The target is a glutaredoxin-like domain from Thermoleophilaceae. Its binding site combines a hydrophobic patch between helix and strand, a strand bearing acidic side chains, and the neighbouring loops. The binder is a nanobody, numbered sequentially along its chain rather than by an antibody scheme.

Target sequence: MTGEELVFVGKAGCHLCLERAEWVRAAARSRGLRLVELDASLDPALERLYGRRVPVLLHRERVLAELDFGPDELASALDRLIA

Starting design: QVQLVESGGGLVQAGDSLRLSCAASGRTDSINAMGWFRQAPGKERERVASITLILGTADYADSVKGRFTISRDNAKRTLYLQMNTLKPEDTAVYYCAAVDRDFNMYWGQGTQVTVSS

The two are predicted to dock like this:
């Protein structure tokens, strides 16, 4: 990874993940930000770090949003990132 | 909506090599990661190797590092596991698994690998 991407981590069986992934995809696209989507279901390291915290959105290993975040919270976090 | 079919299992001797294949069909455009798991009798299913398709990054269980290689043929939608220097403790049913962008997980039927000493 180049370190410039947003990283979204979800997993199978995560009820919050699909809707928030859709919000993140749209918000990243509208801001011209690259997005990498990862799934902890097949990765023990991701499961250990984030398995109980999904969905989580990261940039340079910092958490920008996690769990039950809303669309306004997401937008604010991304706007602060690119400001 | 994704079907996975494994093949390539069999009975081999310790030190032999074997290549497993997993053919994916259906809505394969949405798959974002795939992997191989195995389950020996009386044990829990464990991850052997996985690959994140967007990044092409592979990860391996410590017990198989240096001996097994995961790879994918994008044109044929096929996942491979090259297993070299097989040991009796590698004996298990090997399963192909995939996750998609909607956070669904899919499993194949499994293929038996038996390594005799």
């Amino acid at each position: 990874m180049t370190g410039e991407e947003l990283v979204f981590v979800g997993k199978a069986g995560c009820h919050l993940c699909l809707e928030r992934a859709e919000w993140v995809r749209a918000a990243a696209r509208s801001r011209g930000l690259r997005l990498v989507e990862l799934d902890a279901s097949l990765d023990p390291a991701l499961e250990r770090l984030y398995g109980r915290r999904v969905p989580v959105l990261l940039h340079r290993e910092r958490v920008l949003a996690e769990l039950d975040f809303g669309p306004d919270e997401l937008a604010s976090a991304l706007d602060r990132l690119i400001a | 909506q994704v079907q996975l079919v494994e093949s390539g299992g069999g009975l081999v001797q310790a030190g032999d090599s074997l290549r497993l294949s997993c053919a994916a069909s259906g809505r394969t455009d949405s798959i974002n990661a795939m992997g191989w798991f195995r389950q020996a009798p009386g044990k829990e299913r464990e991850r052997v190797a996985s690959i994140t398709l967007i990044l092409g990054t592979a990860d391996y269980a410590d017990s198989v590092k240096g001996r097994f290689t995961i790879s994918r043929d994008n044109a044929k939608r096929t996942l491979y596991l090259q297993m070299n220097t097989l040991k009796p403790e590698d004996t298990a049913v090997y399963y192909c698994a995939a996750v998609d962008r909607d956070f669904n997980m899919y499993w194949g039927q499994g293929t038996q690998v038996t390594v005799s000493s």

All structures and effects described here are computed predictions of the interface, not measurements.

## Step 1

S50A + V99P + D102G greatly weakens the predicted interaction with the target. In the starting design, binder S50 in CDR2 lies against target L42 and hydrogen-bonds to its backbone. In CDR3, V99 rests on target D39 and L42, and D102 on target L18. Alanine lacks the hydroxyl, while proline and glycine could reshape CDR3, but the variant cannot be placed reliably and the causes cannot be separated. The changes are dropped.

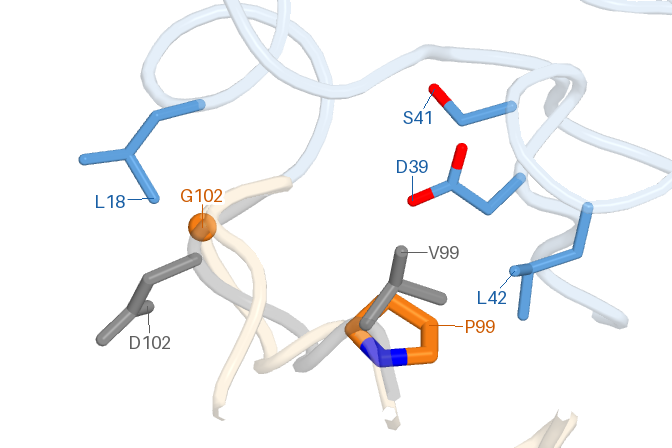
V99P and D102G near target L18, D39 and L42, with old side chains gray, new ones orange and target residues blue. Dashes in these pictures mark polar contacts in a single prediction; the description keeps to bonds found in a majority of the models.

## Step 2

For F103L, predicted binding is far lower. Binder F103, in CDR3, nestles among target F8, G10, K11, C17, L18 and A21. With leucine, no dependable binding position emerges, suggesting that this largely hydrophobic pocket needs the broad aromatic ring. Phenylalanine stays.

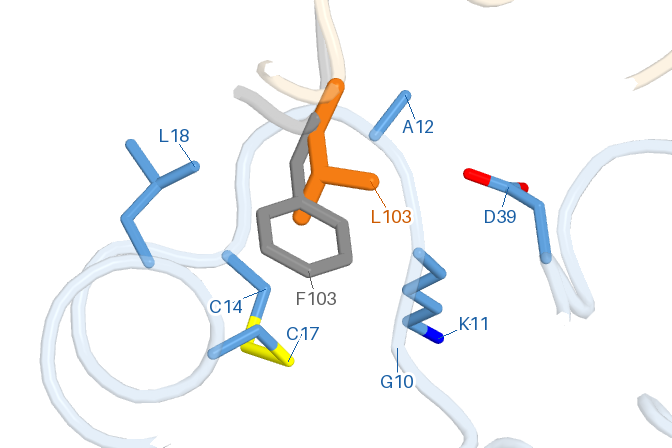
F103L with target G10, K11, C17 and L18.

## Step 3

The R101G + D102I + F103Y variant should bind far less tightly than the starting design, and is discarded. Its placement on the target is uncertain. Glycine removes the salt bridge from binder R101 to target E37, isoleucine replaces the aspartate beside target L18, and tyrosine adds a hydroxyl to the ring that occupies the pocket. Any of these CDR3 changes could be responsible.

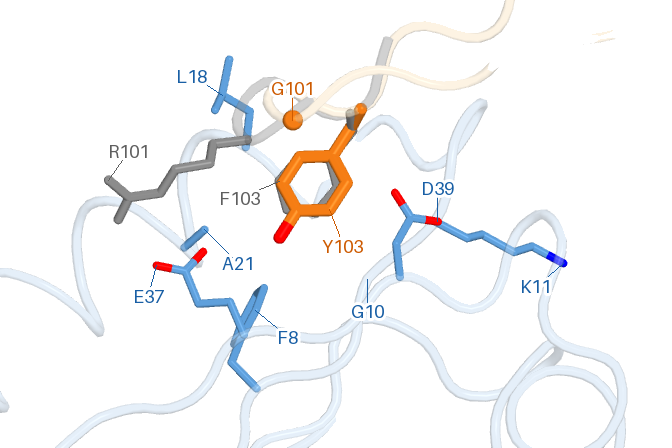
F103Y and R101G with target F8, L18, A21 and E37.

## Step 4

Following I54P, the binder is predicted to bind more strongly. Binder I54, in CDR2, has no consistent contact, and proline only grazes target V36 and E37. Nearby, however, binder N32 gains a hydrogen bond to the backbone of target E37, and binder L55 settles against target L38. Binder D59 is no longer close to the like-charged target D43, although binder R101 loses its packing against target R25. Proline probably helps by setting the loop's shape. This becomes the best design so far.

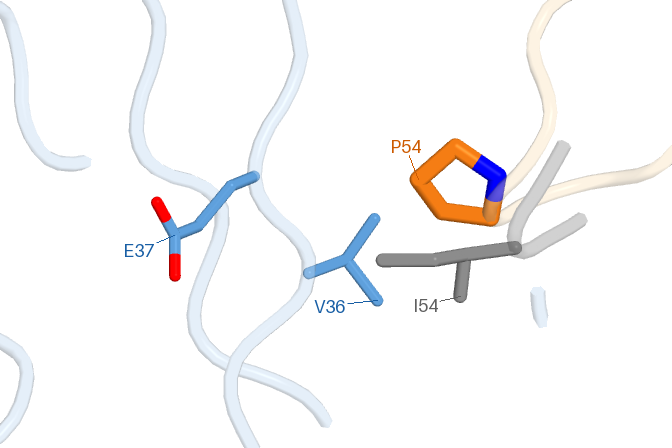
I54P beside target V36 and E37.

## Step 5

Carrying N32R + A97F + R101P, the binder is severely impaired in predicted binding, so the changes are not kept. No reliable complex is modelled. Arginine replaces the CDR1 asparagine bonded to the backbone of target E37, and phenylalanine adds bulk where binder A97 just reaches target L42. Proline cannot form R101's salt bridge with target E37 and may also disturb its backbone hydrogen bond to target R25.

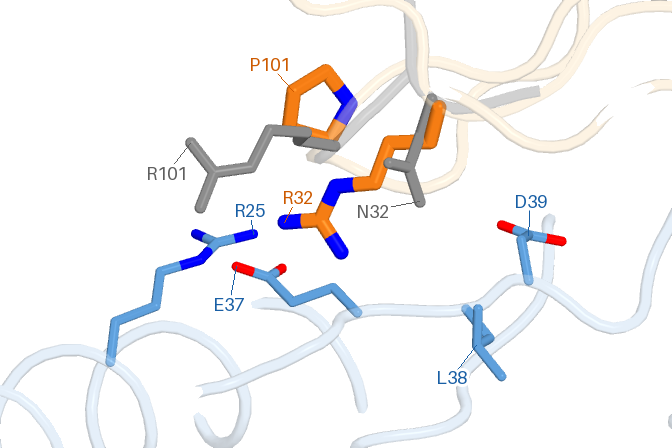
N32R and R101P, laid onto the earlier design's pose, with target R25, E37 and D39.

## Step 6

N32Y + D59V + V99H + R101Y sharply weakens the modelled interaction and is set aside. The binder's position is again unresolved. Binder D59 only brushes target P44, but the other changes give up polar links to target E37 and put a larger, polar histidine against target D39 and L42. Crowding is plausible, though no single change can be blamed.

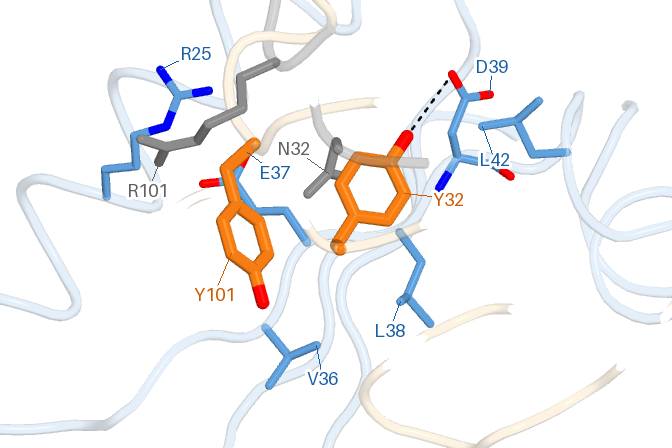
R101Y and N32Y with target R25, E37 and D39.

## Step 7

For N32T + T52N + L53V, predicted binding is about steady. Binder T32 loses asparagine's hydrogen bond to the backbone of target E37. In CDR2, N52 skims target L38, D43 and L46, and position 53 stays out of contact. Meanwhile, binder A33 meets target D39, binder R101 regains packing against target R25, and binder D102 forms a salt bridge with that arginine. Gains and losses appear to cancel, and the I54P design remains the best so far.

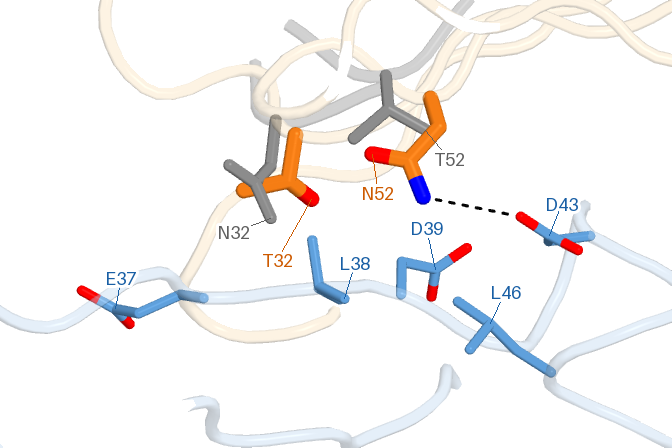
N32T and T52N with target E37, L38, D39 and D43.

## Step 8

The N32Y + S50G + T52D + D102E variant should bind much less tightly than the best design so far. Binder Y32 lies along target E37, L38 and D39, hydrogen-bonding to D39, and binder D52 presses on target L38. However, G50 loses the hydrogen bond to target L42, E102 scarcely reaches target L18, and binder D59 approaches target D43. The lost bond and extra negative charge near an acidic surface may outweigh the new contacts. Nothing is carried forward.

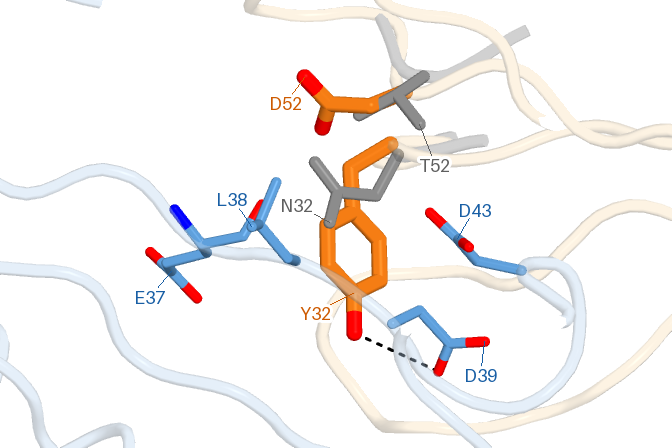
N32Y and T52D with target E37, L38, D39 and D43.

## Step 9

Following T52N + L53V + M105F, the binder is expected to bind more strongly. Binder N52 now hydrogen-bonds to target D43, a natural partner for its amide, while V53 makes no lasting contact. In CDR3, F105 covers target A12 and L42, as methionine did. Binder A33 and D59 gain packing against target D39 and P44 respectively, and binder D102 pairs with target R25. Unlike step 7, this variant keeps N32 and alters position 105, so the credit cannot be assigned to one change. It becomes the best design so far.

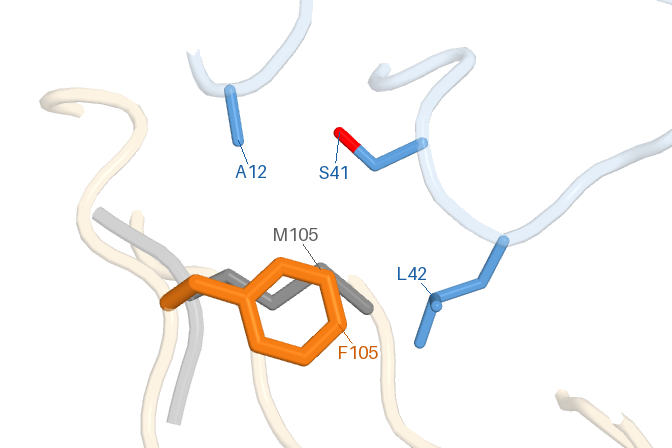
M105F with target A12, S41 and L42.

## Step 10

Carrying G35R + D59G + F103Y + F105L, the binder is heavily impaired in predicted binding, and the variant is dropped. It has no trustworthy placement. Arginine may not fit where binder G35 sits at the edge of target L42, and G59 lacks the side chain that met target P44. Tyrosine again alters the pocket residue, and leucine offers less surface to target A12 and L42. Their individual effects are unknown.

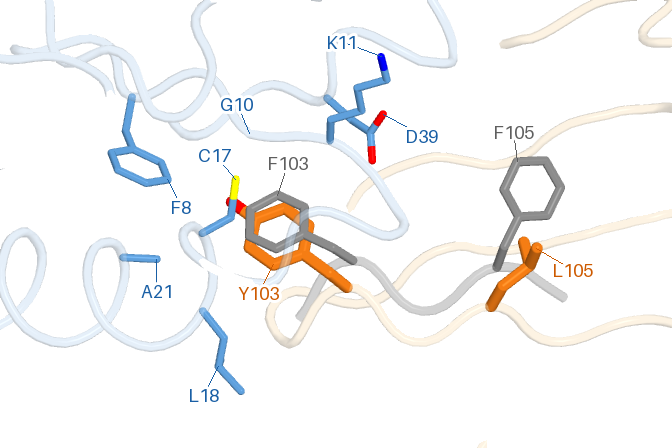
F103Y and F105L with target F8, C17, L18 and A21.

## Step 11

F103L, tried on the step 9 design, greatly weakens the predicted interaction. This time the contacts can be compared: leucine still meets target G10, K11, C17 and L18, but no longer reaches F8 or A21. Binder D102 also slips off target L18. As in step 2, a smaller hydrophobic side chain seems unable to fill the pocket, and F103 is retained.

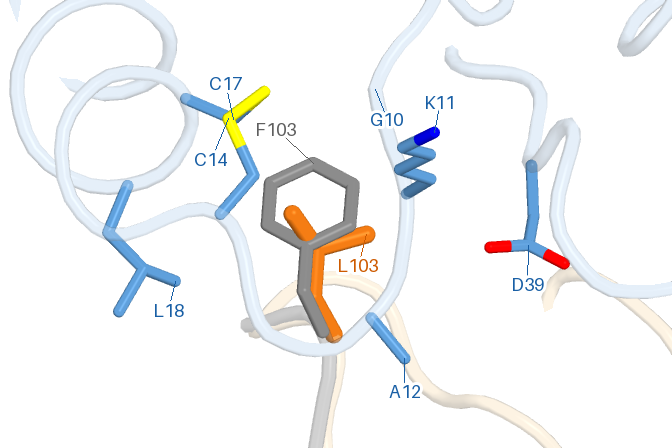
F103L with target G10, K11, C17 and L18.

## Step 12

For L55M + R101A + D102L, predicted binding is lower. Binder M55 moves from target M1 and L38 to V36. A101 keeps the backbone hydrogen bond to target R25 but loses the salt bridge with target E37, and L102 keeps contact with target L18 but cannot pair with R25. Binder N32 and A33 also lose their hold on target E37 and D39. The missing polar links probably contribute, and the changes are not adopted.

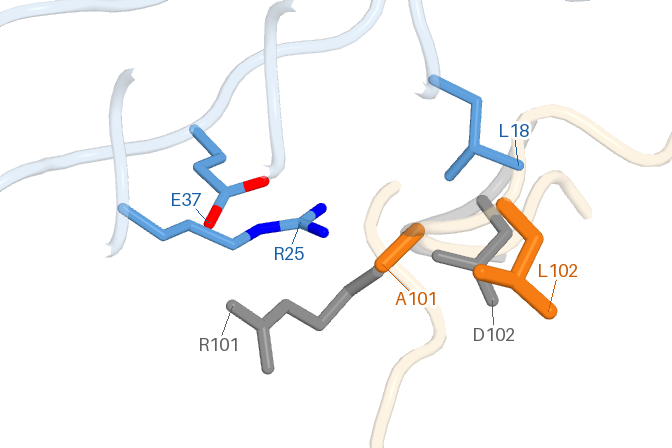
R101A and D102L with target L18, R25 and E37.

## Step 13

The S50G variant should bind less tightly than the best design so far. Glycine gives up the hydrogen bond to the backbone of target L42 and most of the contact with that residue. Binder N52 gains contacts with target L38 and D39, but binder D59 nears target D43, binder D102 loses its salt bridge, and binder F103 leaves target F8. The small hydroxyl-bearing side chain appears to help seat the whole binder, and serine stays.

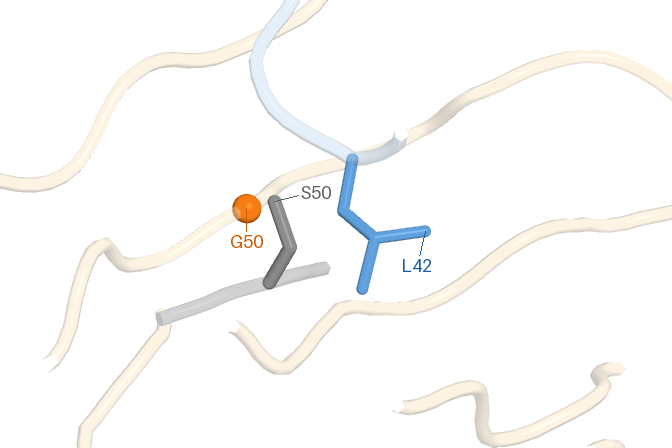
S50G beside target L42.

## Step 14

Following D29F + N32T + D100L + F105M, the binder is predicted to bind more strongly. Binder positions 29 and 100 have no stable target contact before or after. T32 loses the hydrogen bond to target E37, and the restored M105 touches target A12 but not L42. Binder V99 gains contact with target A12, and binder F103 forms a backbone-to-backbone hydrogen bond with target G13, while binder D102 lets go of target L18 and R25. CDR3 may sit better, or removing acidic residues may help, but the contacts do not settle the cause. This becomes the best design so far.

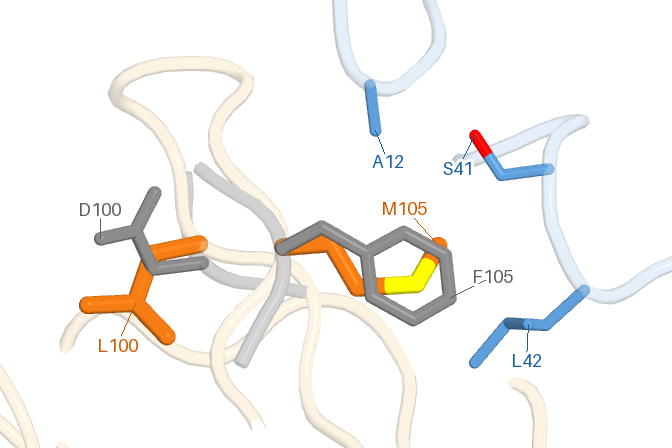
F105M and D100L with target A12, S41 and L42.

## Step 15

Carrying S50R + N52D + R101T + F103S, the binder is drastically impaired in predicted binding, with no credible arrangement on the target. Arginine may crowd target L42, and aspartate puts a like charge beside target D43. Threonine cannot make the salt bridge to target E37, and serine is too small to fill the hydrophobic pocket. Each is a plausible cause, and none is kept.

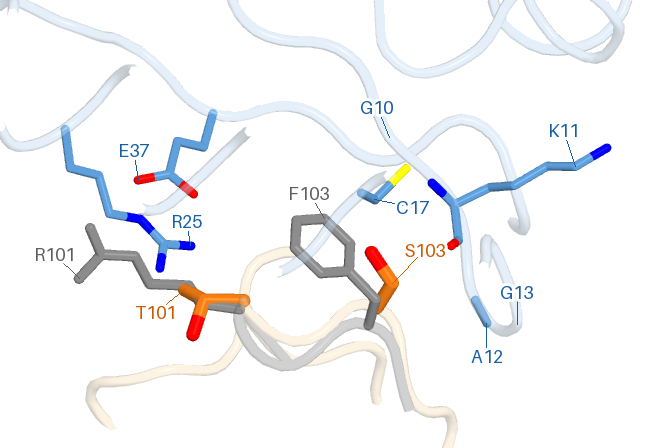
F103S and R101T, laid onto the earlier design's pose, with target G10, C17, R25 and E37.

## Step 16

N52G greatly weakens the predicted interaction and is discarded. Binder N52 hydrogen-bonds to target D43, whereas glycine makes no persistent contact. Because earlier designs manage with threonine and no such bond, the loss probably also reflects an empty space or a looser CDR2.

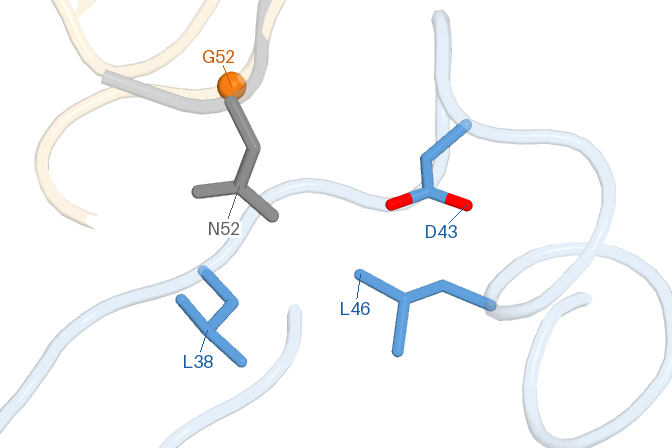
N52G with target L38, D43 and L46.

## What the predictions favor

The best design overall comes from step 14, and its predicted binding is far better than that of the start, with a confidently modelled interface. It carries D29F + N32T + T52N + L53V + I54P + D100L, with position 105 back at methionine.

Final design: QVQLVESGGGLVQAGDSLRLSCAASGRTFSITAMGWFRQAPGKERERVASINVPLGTADYADSVKGRFTISRDNAKRTLYLQMNTLKPEDTAVYYCAAVLRDFNMYWGQGTQVTVSS

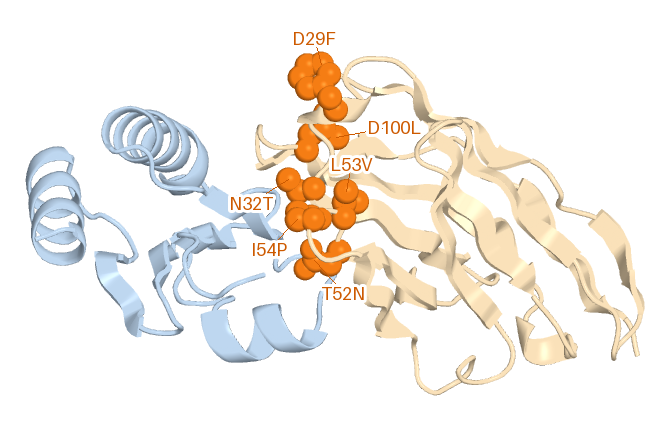
The final complex, with the target pale blue, the binder pale orange and side chains that differ from the start as orange spheres.

The predictions favor phenylalanine at binder position 103, filling the pocket around target F8, C17, L18 and A21. They favor serine at 50 and asparagine at 52, hydrogen-bonding to the backbone of target L42 and to target D43, and proline at 54, apparently shaping CDR2 against target L38. Single changes support each of these choices.

Binder A33, F37 and V99 supply nonpolar packing around target L42, while methionine or phenylalanine at 105 covers target A12. Arginine at 101 suits target E37, although it is only ever replaced alongside other changes. The clearest things to avoid are shrinking the side chain at 103 and placing glycine at 50 or 52. With less certainty, the predictions also disfavor bulky or charged additions around target L42 and extra negative charge near target D43.